Reading a nanobody's interface with SpoVG

The surface covered by this nanobody is one face of a helix, together with a nearby loop and the strands flanking it. It belongs to SpoVG, a putative septation protein from bacteria. The structures here are modelled, and every effect described rests on a computed assessment of the interface rather than on a measurement.

The target sequence is: MEITDVRVRKLTNTGKMRALVSVTLDDAFVVHDIKVIEGEKGLFIAMPSRKASDGIFRDIAHPINTETRNIMQKLILDSYIKSLDEPDDVVTSSKEAEKVEVLV

The starting nanobody is: DVQLVESGGGVVQPGGSLRLSCVASGYSVEDLWLGWYRQAPGKEREKVAHIYLSGRAEYADSAKGRFTISRDESKNTVYLQMNSLRPEDTAAYYCRAISTLKLGVYWGQGTLVTVSS

Computed backbone of the complex, before any changes:
Amino acid sequence: MEITDVRVRKLTNTGKMRALVSVTLDDAFVVHDIKVIEGEKGLFIAMPSRKASDGIFRDIAHPINTETRNIMQKLILDSYIKSLDEPDDVVTSSKEAEKVEVLV
Amino acid sequence: DVQLVESGGGVVQPGGSLRLSCVASGYSVEDLWLGWYRQAPGKEREKVAHIYLSGRAEYADSAKGRFTISRDESKNTVYLQMNSLRPEDTAAYYCRAISTLKLGVYWGQGTLVTVSS
């Protein structure tokens, strides 16, 4: 299974959520609403989730092992940082990633 | 805080090679987006190379095929191997980091590369 596209939509609010992300798997399946969140230990991703009948939020799509989660997070965060270096309306793809400009 | 110290600059003849080093302290290089920039006298600072968390590298057109960026986590260091140097590569070279932990941008003080006969 490969991540074949990553699309980042930056958020302009002052909260911890920095971006919404969609990833395409094997050019065939897309997962929407992955979040880039700034936490106490740095940036991390959160998978899309839904509130269950018991009141607890549960992921509706997620990697099932640590290795896959780490690879996914690295690729998404790489796409996020590339989006910060580019003009408005930027969509960042890990397959098509180009030069990264300095954010100043 | 991230601190970056560049080294490895010097004077070299056209066609020669240099390896630049950037030692990071404060944070591990695996938590940093790292890159090399250069500024020739009278010109704007320009990107030369960048290495992503995933290990993927990107290069400016002027550097492709001649320069290689890499990192060594055990020494907390990022390198720029510069081959087939030309006089137009003469510049101050700067290491830049962006931290995933604070999303801050950090620069080193630079190392001078002079390519001349």
């Amino acid at each position: 299974m490969e991540i074949t596209d990553v699309r980042v939509r930056k958020l302009t609010n002052t909260g911890k959520m920095r971006a919404l992300v969609s990833v395409t798997l094997d050019d065939a399946f897309v997962v929407h609403d992955i979040k880039v969140i700034e936490g106490e230990k740095g940036l991390f991703i959160a998978m899309p989730s839904r509130k269950a009948s018991d009141g607890i939020f549960r992921d509706i799509a997620h990697p099932i092992n640590t290795e896959t989660r780490n690879i996914m997070q690295k690729l998404i965060l790489d796409s996020y940082i590339k989006s910060l270096d580019e003009p408005d309306d930027v969509v960042t793809s890990s397959k098509e990633a180009e030069k990264v400009e300095v954010l100043v | 805080d991230v601190q970056l110290v560049e080294s490895g600059g010097g004077v070299v003849q056209p066609g020669g090679s240099l390896r630049l080093s950037c030692v990071a302290s404060g944070y591990s290089v695996e938590d940093l987006w790292l890159g090399w920039y250069r500024q020739a006298p009278g010109k704007e600072r320009e990107k030369v190379a960048h290495i992503y968390l995933s290990g993927r590298a990107e290069y400016a057109d002027s550097a492709k095929g001649r320069f290689t960026i890499s990192r060594d986590e055990s020494k907390n260091t990022v390198y720029l191997q510069m081959n087939s140097l030309r006089p137009e590569d003469t510049a101050a070279y700067y290491c830049r980091a962006i931290s995933t932990l604070k999303l801050g941008v950090y620069w080193g003080q630079g190392t001078l590369v002079t390519v001349s006969s």

Residues are numbered sequentially along each chain, without an antibody numbering scheme. Every edit is made in the binder, and each variant is built on and compared with the incumbent, the best design so far.

The first variant changes tyrosine 52 to proline, leucine 101 to isoleucine and lysine 102 to arginine. Tyr52 in CDR2 rests on the target's Asp78 and Ile81. In CDR3, Leu101 grazes the target's Lys41 and Gly42, and Lys102 has no steady partner. Is affinity likely to rise or fall? It is likely to fall, and the variant has no reliable pose. Proline may remove packing and strain CDR2, but the three edits cannot be separated.

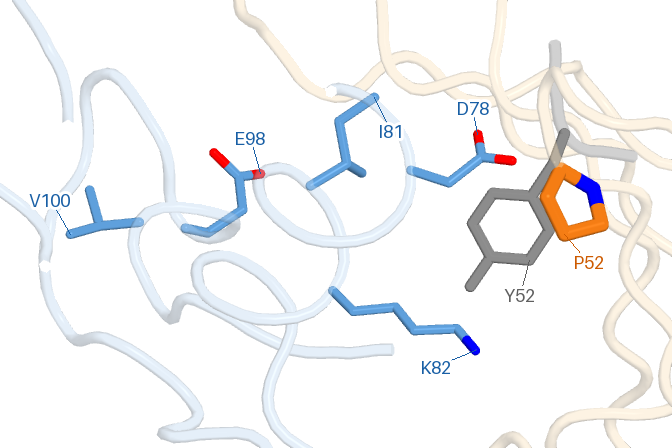
Tyrosine 52 to proline near target Asp78, Ile81 and Lys82, with the old side chain gray, the new one orange and target residues blue. Only one of the repeated predictions is pictured each time, with dashes for its possible hydrogen bonds; some don't hold up in repeat predictions, and the text doesn't count them.

Binder Ile98 in CDR3 packs against the target's Ile81. Would passing over isoleucine 98 to leucine mean missing a better predicted binder? No, it is predicted to bind about the same, and the incumbent stays. The pose shifts, but leucine still meets Ile81, suggesting that either hydrophobic shape serves here.

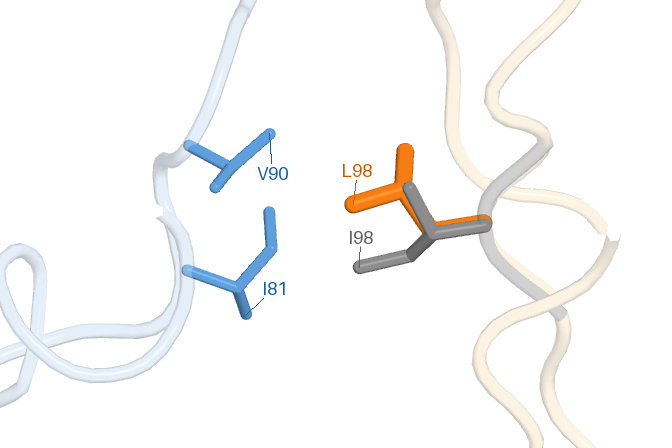
Isoleucine 98 to leucine, with target Ile81 and Val90.

Binder Leu101 only brushes Lys41 and Gly42 in the target's loop. If leucine 101 to tyrosine were the only difference, would predicted binding remain the same? No, it increases greatly, and this variant becomes the incumbent. In a shifted pose, Tyr101 packs on the target's Glu40, Lys41 and Gly42. A broad ring probably suits this loop, where glycine leaves the backbone exposed.

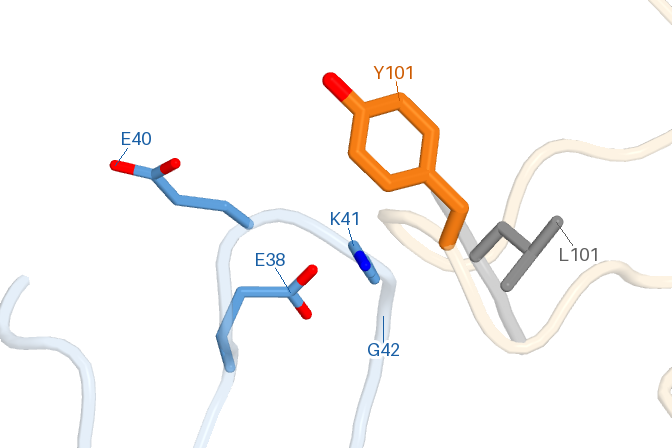
Leucine 101 to tyrosine, with target Glu38, Glu40, Lys41 and Gly42.

Binder Tyr52 lies on the target's Asp78 and Ile81, and Tyr101 on its loop. Binder Leu53 packs on the target's Lys74, Leu77 and Asp78, with a backbone hydrogen bond to Asp78. Is binding expected to be better or worse after tyrosine 52 to lysine, leucine 53 to methionine and tyrosine 101 to leucine? Far worse, with no dependable pose. Both helix and loop lose an aromatic partner, though no single edit can be blamed.

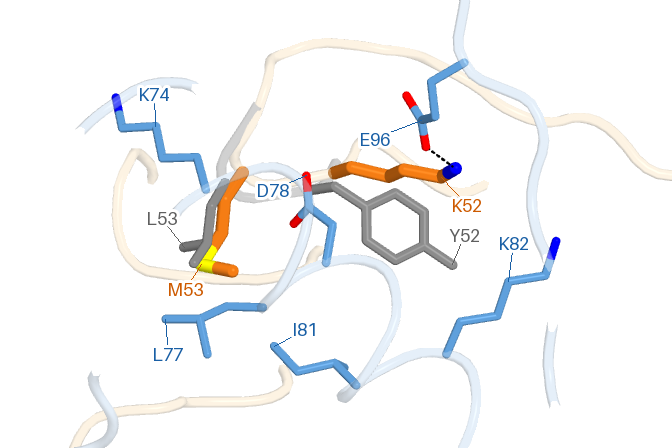
Leucine 53 to methionine and tyrosine 52 to lysine, with target Lys74, Leu77, Asp78, Ile81 and Lys82.

Does leucine 53 to tyrosine, replacing the binder side chain that sits against the target's Lys74, Leu77 and Asp78, sacrifice predicted binding strength? Yes, a great deal of it. The model cannot place this variant with confidence. The likely reason is that a long, rigid ring does not fit the space leucine occupies on the helix.

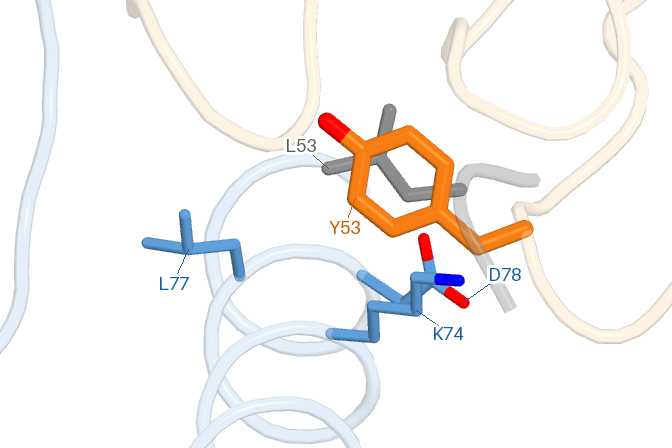
Leucine 53 to tyrosine, with target Lys74, Leu77 and Asp78.

Next come tyrosine 52 to asparagine, leucine 53 to phenylalanine and arginine 56 to leucine. The first two positions grip the target helix around Asp78, while Arg56, also in CDR2, skims the target's Lys95 and Glu96. Is a gain or a loss of affinity likely? A large loss, and the pose is uncertain. Another ring at 53 may repeat tyrosine's problem, although the other edits could contribute.

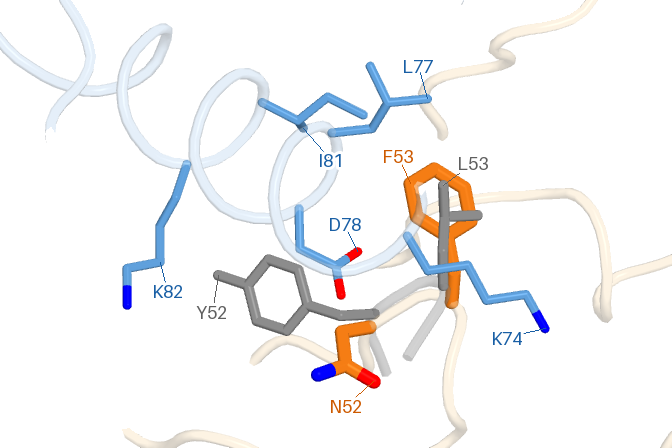
Leucine 53 to phenylalanine and tyrosine 52 to asparagine, with target Lys74, Leu77, Asp78, Ile81 and Lys82.

Binder Tyr27 in CDR1 grazes the target's Lys41, Tyr52 covers its Asp78 and Ile81, and Tyr101 covers its Glu40 through Gly42. Would discarding the variant with tyrosine 27 to serine, tyrosine 52 to asparagine and tyrosine 101 to histidine mean missing a better predicted binder? No, computed binding declines steeply, and no convincing pose emerges. Three large rings become smaller, more polar groups, plausibly losing packing in several places.

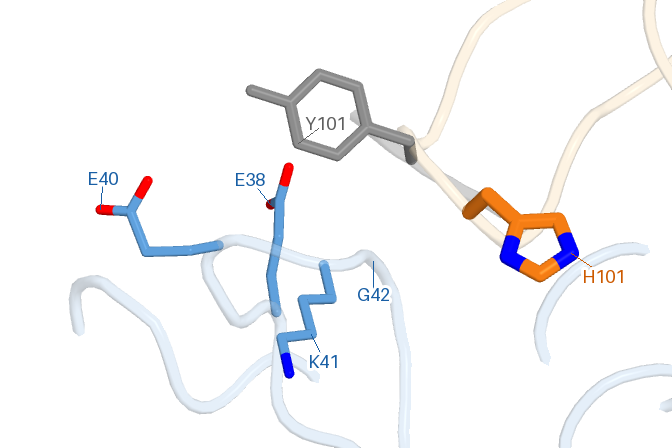
Tyrosine 101 to histidine, with target Glu38, Glu40, Lys41 and Gly42.

Binder Trp33 in CDR1 packs on the target's Leu77 and Ile81 and hydrogen bonds to Asp78. With tryptophan 33 to methionine alone, would predicted binding hold steady? No, it drops sharply, leaving no trustworthy pose. Methionine is hydrophobic, but it has neither the broad face nor the ring NH that probably lets tryptophan satisfy both kinds of neighbour.

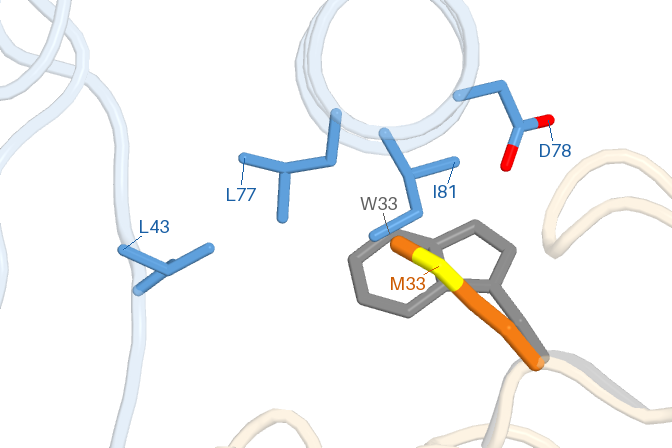
Tryptophan 33 to methionine, with target Leu43, Leu77, Asp78 and Ile81.

Would the binder be expected to do better or worse after tyrosine 52 to histidine, which replaces the ring lying on the target's Asp78 and Ile81? Much worse, and its placement is unresolved. This single edit suggests that aromatic character is not enough, since histidine is smaller and more polar and may cover Ile81 poorly.

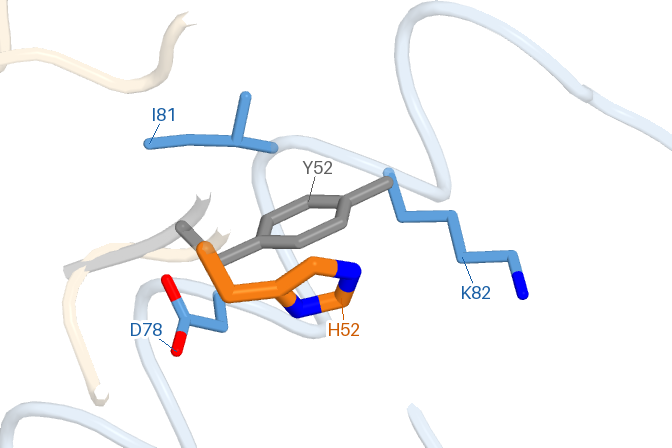
Tyrosine 52 to histidine, with target Asp78, Ile81 and Lys82.

Binder Gly104 in CDR3 makes no lasting contact with the target. Does glycine 104 to lysine cost any predicted strength? No, computed strength improves, and the variant becomes the incumbent. Lys104 has no steady partner either, so direct contacts do not explain the gain. Replacing a flexible glycine might steady CDR3.

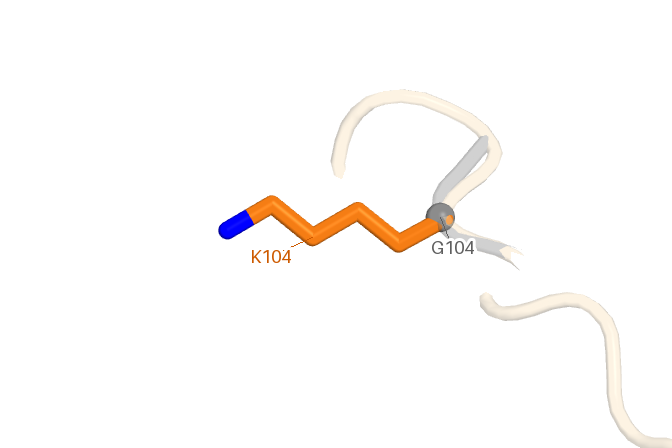
Glycine 104 to lysine, with no target residue close enough to be drawn.

Binder Tyr52 now packs on the target's Asp78, Ile81 and Lys82, Leu53 on Lys74, Leu77 and Asp78, and CDR3's Leu103 on Ile81. Which way is affinity likely to move with tyrosine 52 to leucine, leucine 53 to phenylalanine and leucine 103 to lysine? Far downward, with no credible pose. All three edits disturb packing on the helix, and a charge beside Ile81 may be unwelcome, but their shares are unknown.

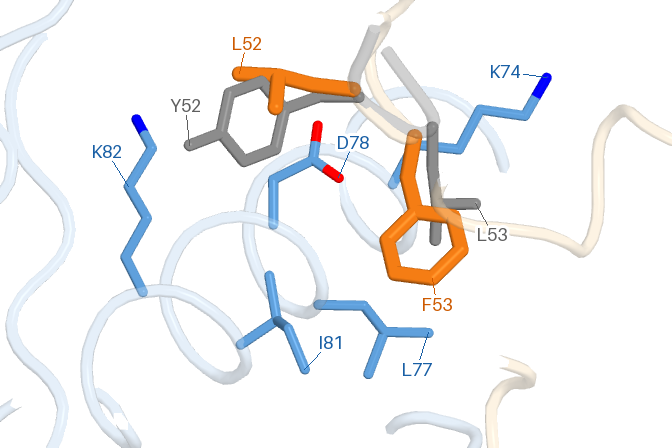
Leucine 53 to phenylalanine and tyrosine 52 to leucine, with target Lys74, Leu77, Asp78, Ile81 and Lys82.

In the binder's CDR1, Glu30 brushes the target's Lys74 and Asp31 has no steady contact. Binder Arg56 forms a salt bridge with the target's Glu96 but lies near its like-charged Lys82. Would skipping the variant with glutamate 30 to serine, aspartate 31 to asparagine and arginine 56 to serine mean missing a better predicted binder? Yes, it is predicted to bind better, and it becomes the incumbent. None of the new residues touches the target steadily. The pose shifts, and Leu53 stops packing on Asp78 while keeping its backbone bond. Relief of repulsion near Lys82 may outweigh the lost salt bridge, though no edit is tested alone.

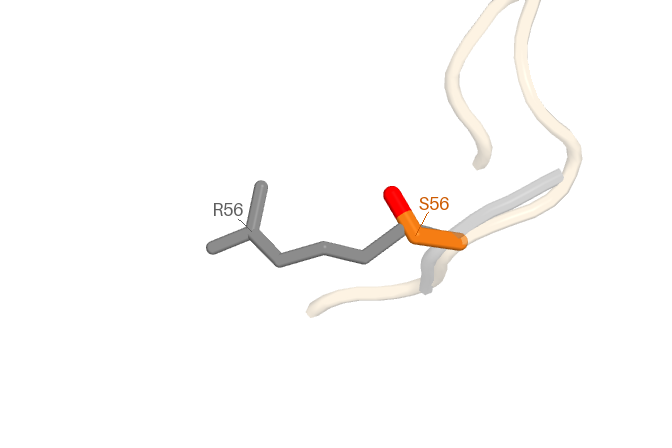
Arginine 56 to serine, with no target residue close enough to be drawn.

Binder Tyr27 grazes the target's Lys41, and Thr100 pairs backbone to backbone with its Leu43. Binder Ser54 packs on the target's Leu75 and hydrogen bonds to Asp78 through both backbone and side chain. Would predicted binding stay the same with tyrosine 27 to glutamate, serine 54 to phenylalanine and threonine 100 to serine? No, it decreases. Glu27 has no steady partner, Ser100 keeps the backbone pairing, and Phe54 packs on the target's Ile71 and Leu75 but loses the side-chain bond.

In the shifted pose, binder Trp33 reaches the target's Val90, Leu53 regains Asp78, and binder Arg96 forms a salt bridge with Asp88. However, Tyr101 leaves Gly42, Leu103 leaves Ile81, and Lys102 loses a backbone hydrogen bond to the target's Glu38. The new contacts apparently do not repay these losses.

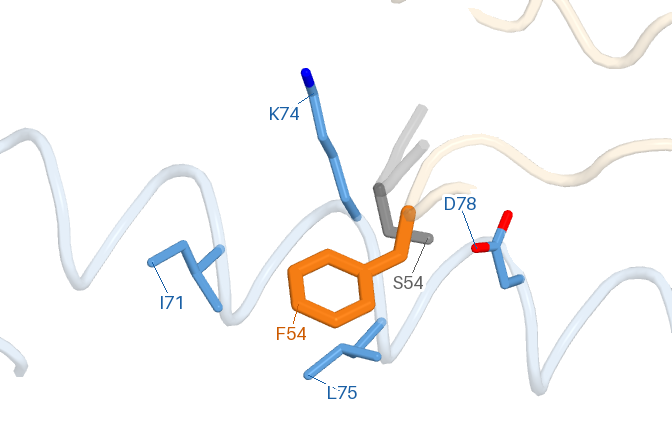
Serine 54 to phenylalanine, with target Ile71, Lys74, Leu75 and Asp78.

Binder Leu53 rests on the target's Lys74 and Leu77, with its backbone bonded to Asp78. Is binding predicted to be better or worse after leucine 53 to glutamate? Far worse, and the model finds no firm pose. Although Lys74 offers an opposite charge, a carboxylate probably fares badly against hydrophobic Leu77 and acidic Asp78.

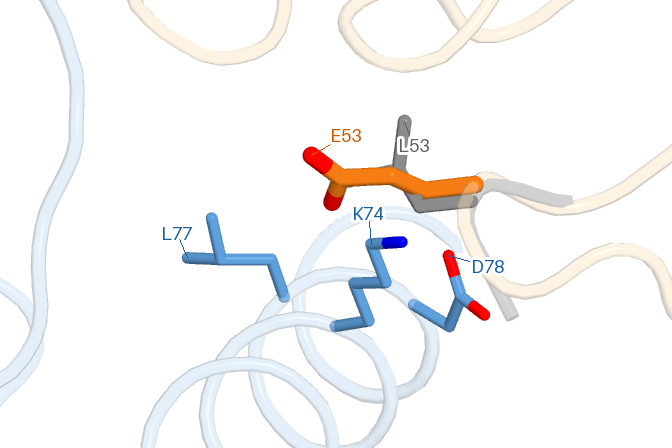
Leucine 53 to glutamate, with target Lys74, Leu77 and Asp78.

Does leucine 53 to isoleucine, at that same contact with the target's Lys74 and Leu77, give up predicted strength? Yes, though the decline is plain rather than drastic. Ile53 keeps both contacts and the backbone bond, while neighbouring Ser54 moves its packing from the target's Leu75 to Lys74. Branching nearer the backbone may slightly misalign CDR2, so shape seems to matter alongside hydrophobicity.

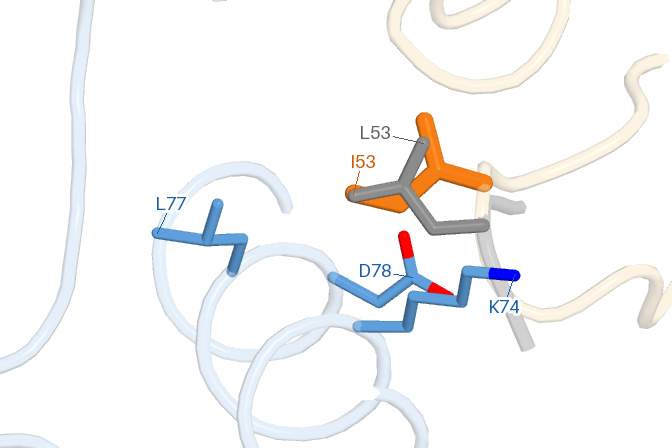
Leucine 53 to isoleucine, with target Lys74, Leu77 and Asp78.

Binder Tyr101 now packs on the target's Lys41 and Gly42. Is tyrosine 101 to leucine likely to gain or lose affinity? It is likely to lose affinity. Leu101 packs only on Gly42, and Lys102 loses its backbone bond to Glu38, although Leu53 regains Asp78. The ring probably both covers the loop and holds the adjacent binder backbone in position.

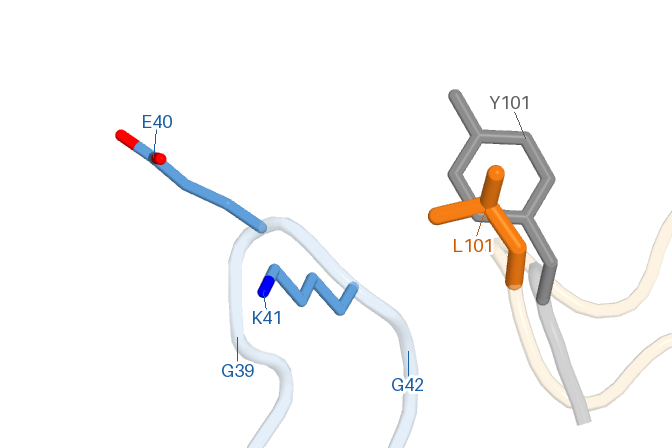
Tyrosine 101 to leucine, with target Gly39, Glu40, Lys41 and Gly42.

Binder Trp33 still lies on the target's Leu77 and Ile81 and bonds to Asp78. Would leaving out tryptophan 33 to histidine mean overlooking a better predicted binder? No, modelled binding falls a long way, without a reliable pose. Histidine can donate a hydrogen bond and methionine offers a nonpolar surface, but apparently neither replaces a large ring that does both.

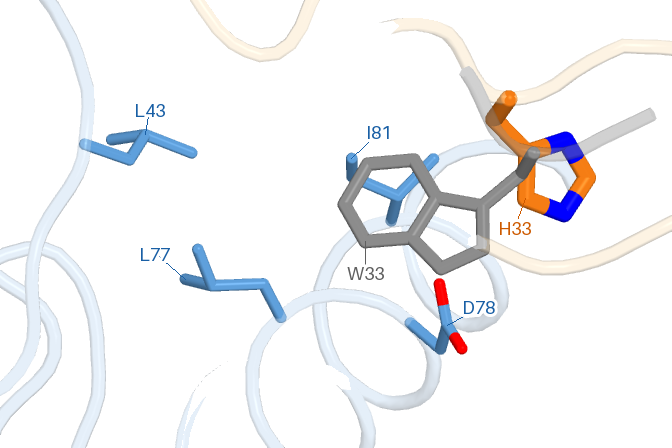
Tryptophan 33 to histidine, with target Leu43, Leu77, Asp78 and Ile81.

If tyrosine 101 to threonine were the only change, replacing the ring on the target's Lys41 and Gly42, would predicted binding be unchanged? No, it decreases greatly. Thr101 merely grazes Glu38, Lys41 and Gly42. The pose shifts and Leu53 regains Asp78, but Lys102 loses its bond to Glu38 and Leu103 leaves Ile81. Threonine seems too short to anchor CDR3, consistent with leucine's intermediate result.

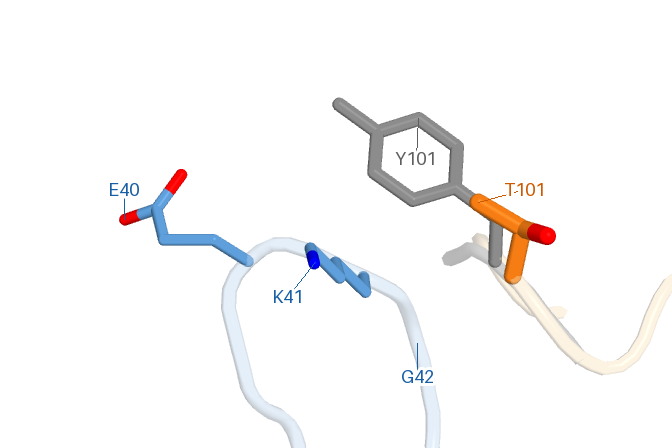
Tyrosine 101 to threonine, with target Glu40, Lys41 and Gly42.

Binder Lys104 has no steady contact with the target. Should binding be expected to improve or worsen after lysine 104 to proline? It is predicted to worsen greatly. Pro104 also lacks a partner, but the pose shifts and Lys102 loses its bond to the target's Glu38. Loop shape may be the cause, with glycine too free and proline forcing an unsuitable bend.

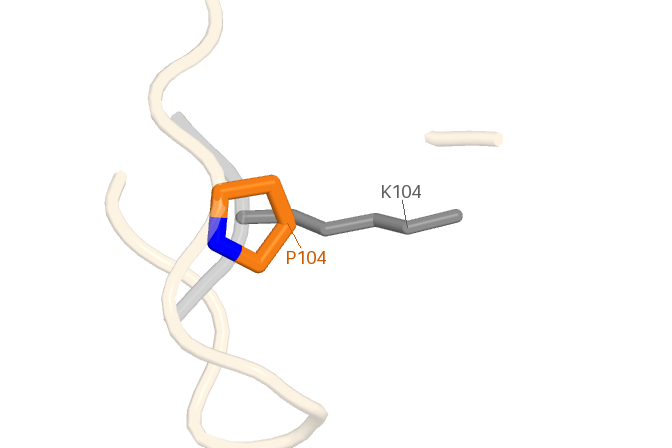
Lysine 104 to proline, with no target residue close enough to be drawn.

The best design overall carries glutamate 30 to serine, aspartate 31 to asparagine, arginine 56 to serine, leucine 101 to tyrosine and glycine 104 to lysine. It has a confidently modelled interface and is predicted to bind far better than the starting nanobody.

Its sequence is: DVQLVESGGGVVQPGGSLRLSCVASGYSVSNLWLGWYRQAPGKEREKVAHIYLSGSAEYADSAKGRFTISRDESKNTVYLQMNSLRPEDTAAYYCRAISTYKLKVYWGQGTLVTVSS

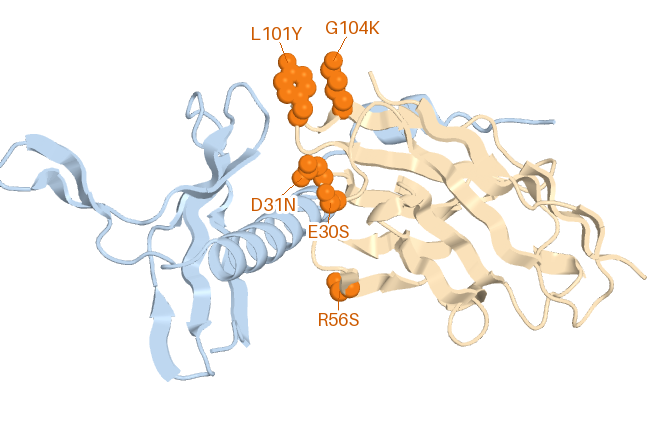
The whole final complex, with the target pale blue, the binder pale orange and the side chains that differ from the start as orange spheres.

On the target helix, the predictions favor hydrophobic cover for Leu77 and Ile81 together with hydrogen bonds to Asp78. The binder supplies these through tryptophan at 33, tyrosine at 52 and leucine at 53, supported by serine at 54 and leucine at 103, whose roles are not tested by single edits. Position 98 accepts isoleucine or leucine. At the target's loop, the predictions favor tyrosine at binder position 101 over Lys41 and Gly42, flanked by backbone hydrogen bonds from binder position 100 to Leu43 and from 102 to Glu38.

Away from direct contact, they favor lysine at 104 and the combination of Ser30, Asn31 and Ser56, which removes a positive charge near the target's Lys82. They argue against smaller side chains at 33, 52 and 101, against a ring, an acid or even isoleucine at 53, and against proline at 104.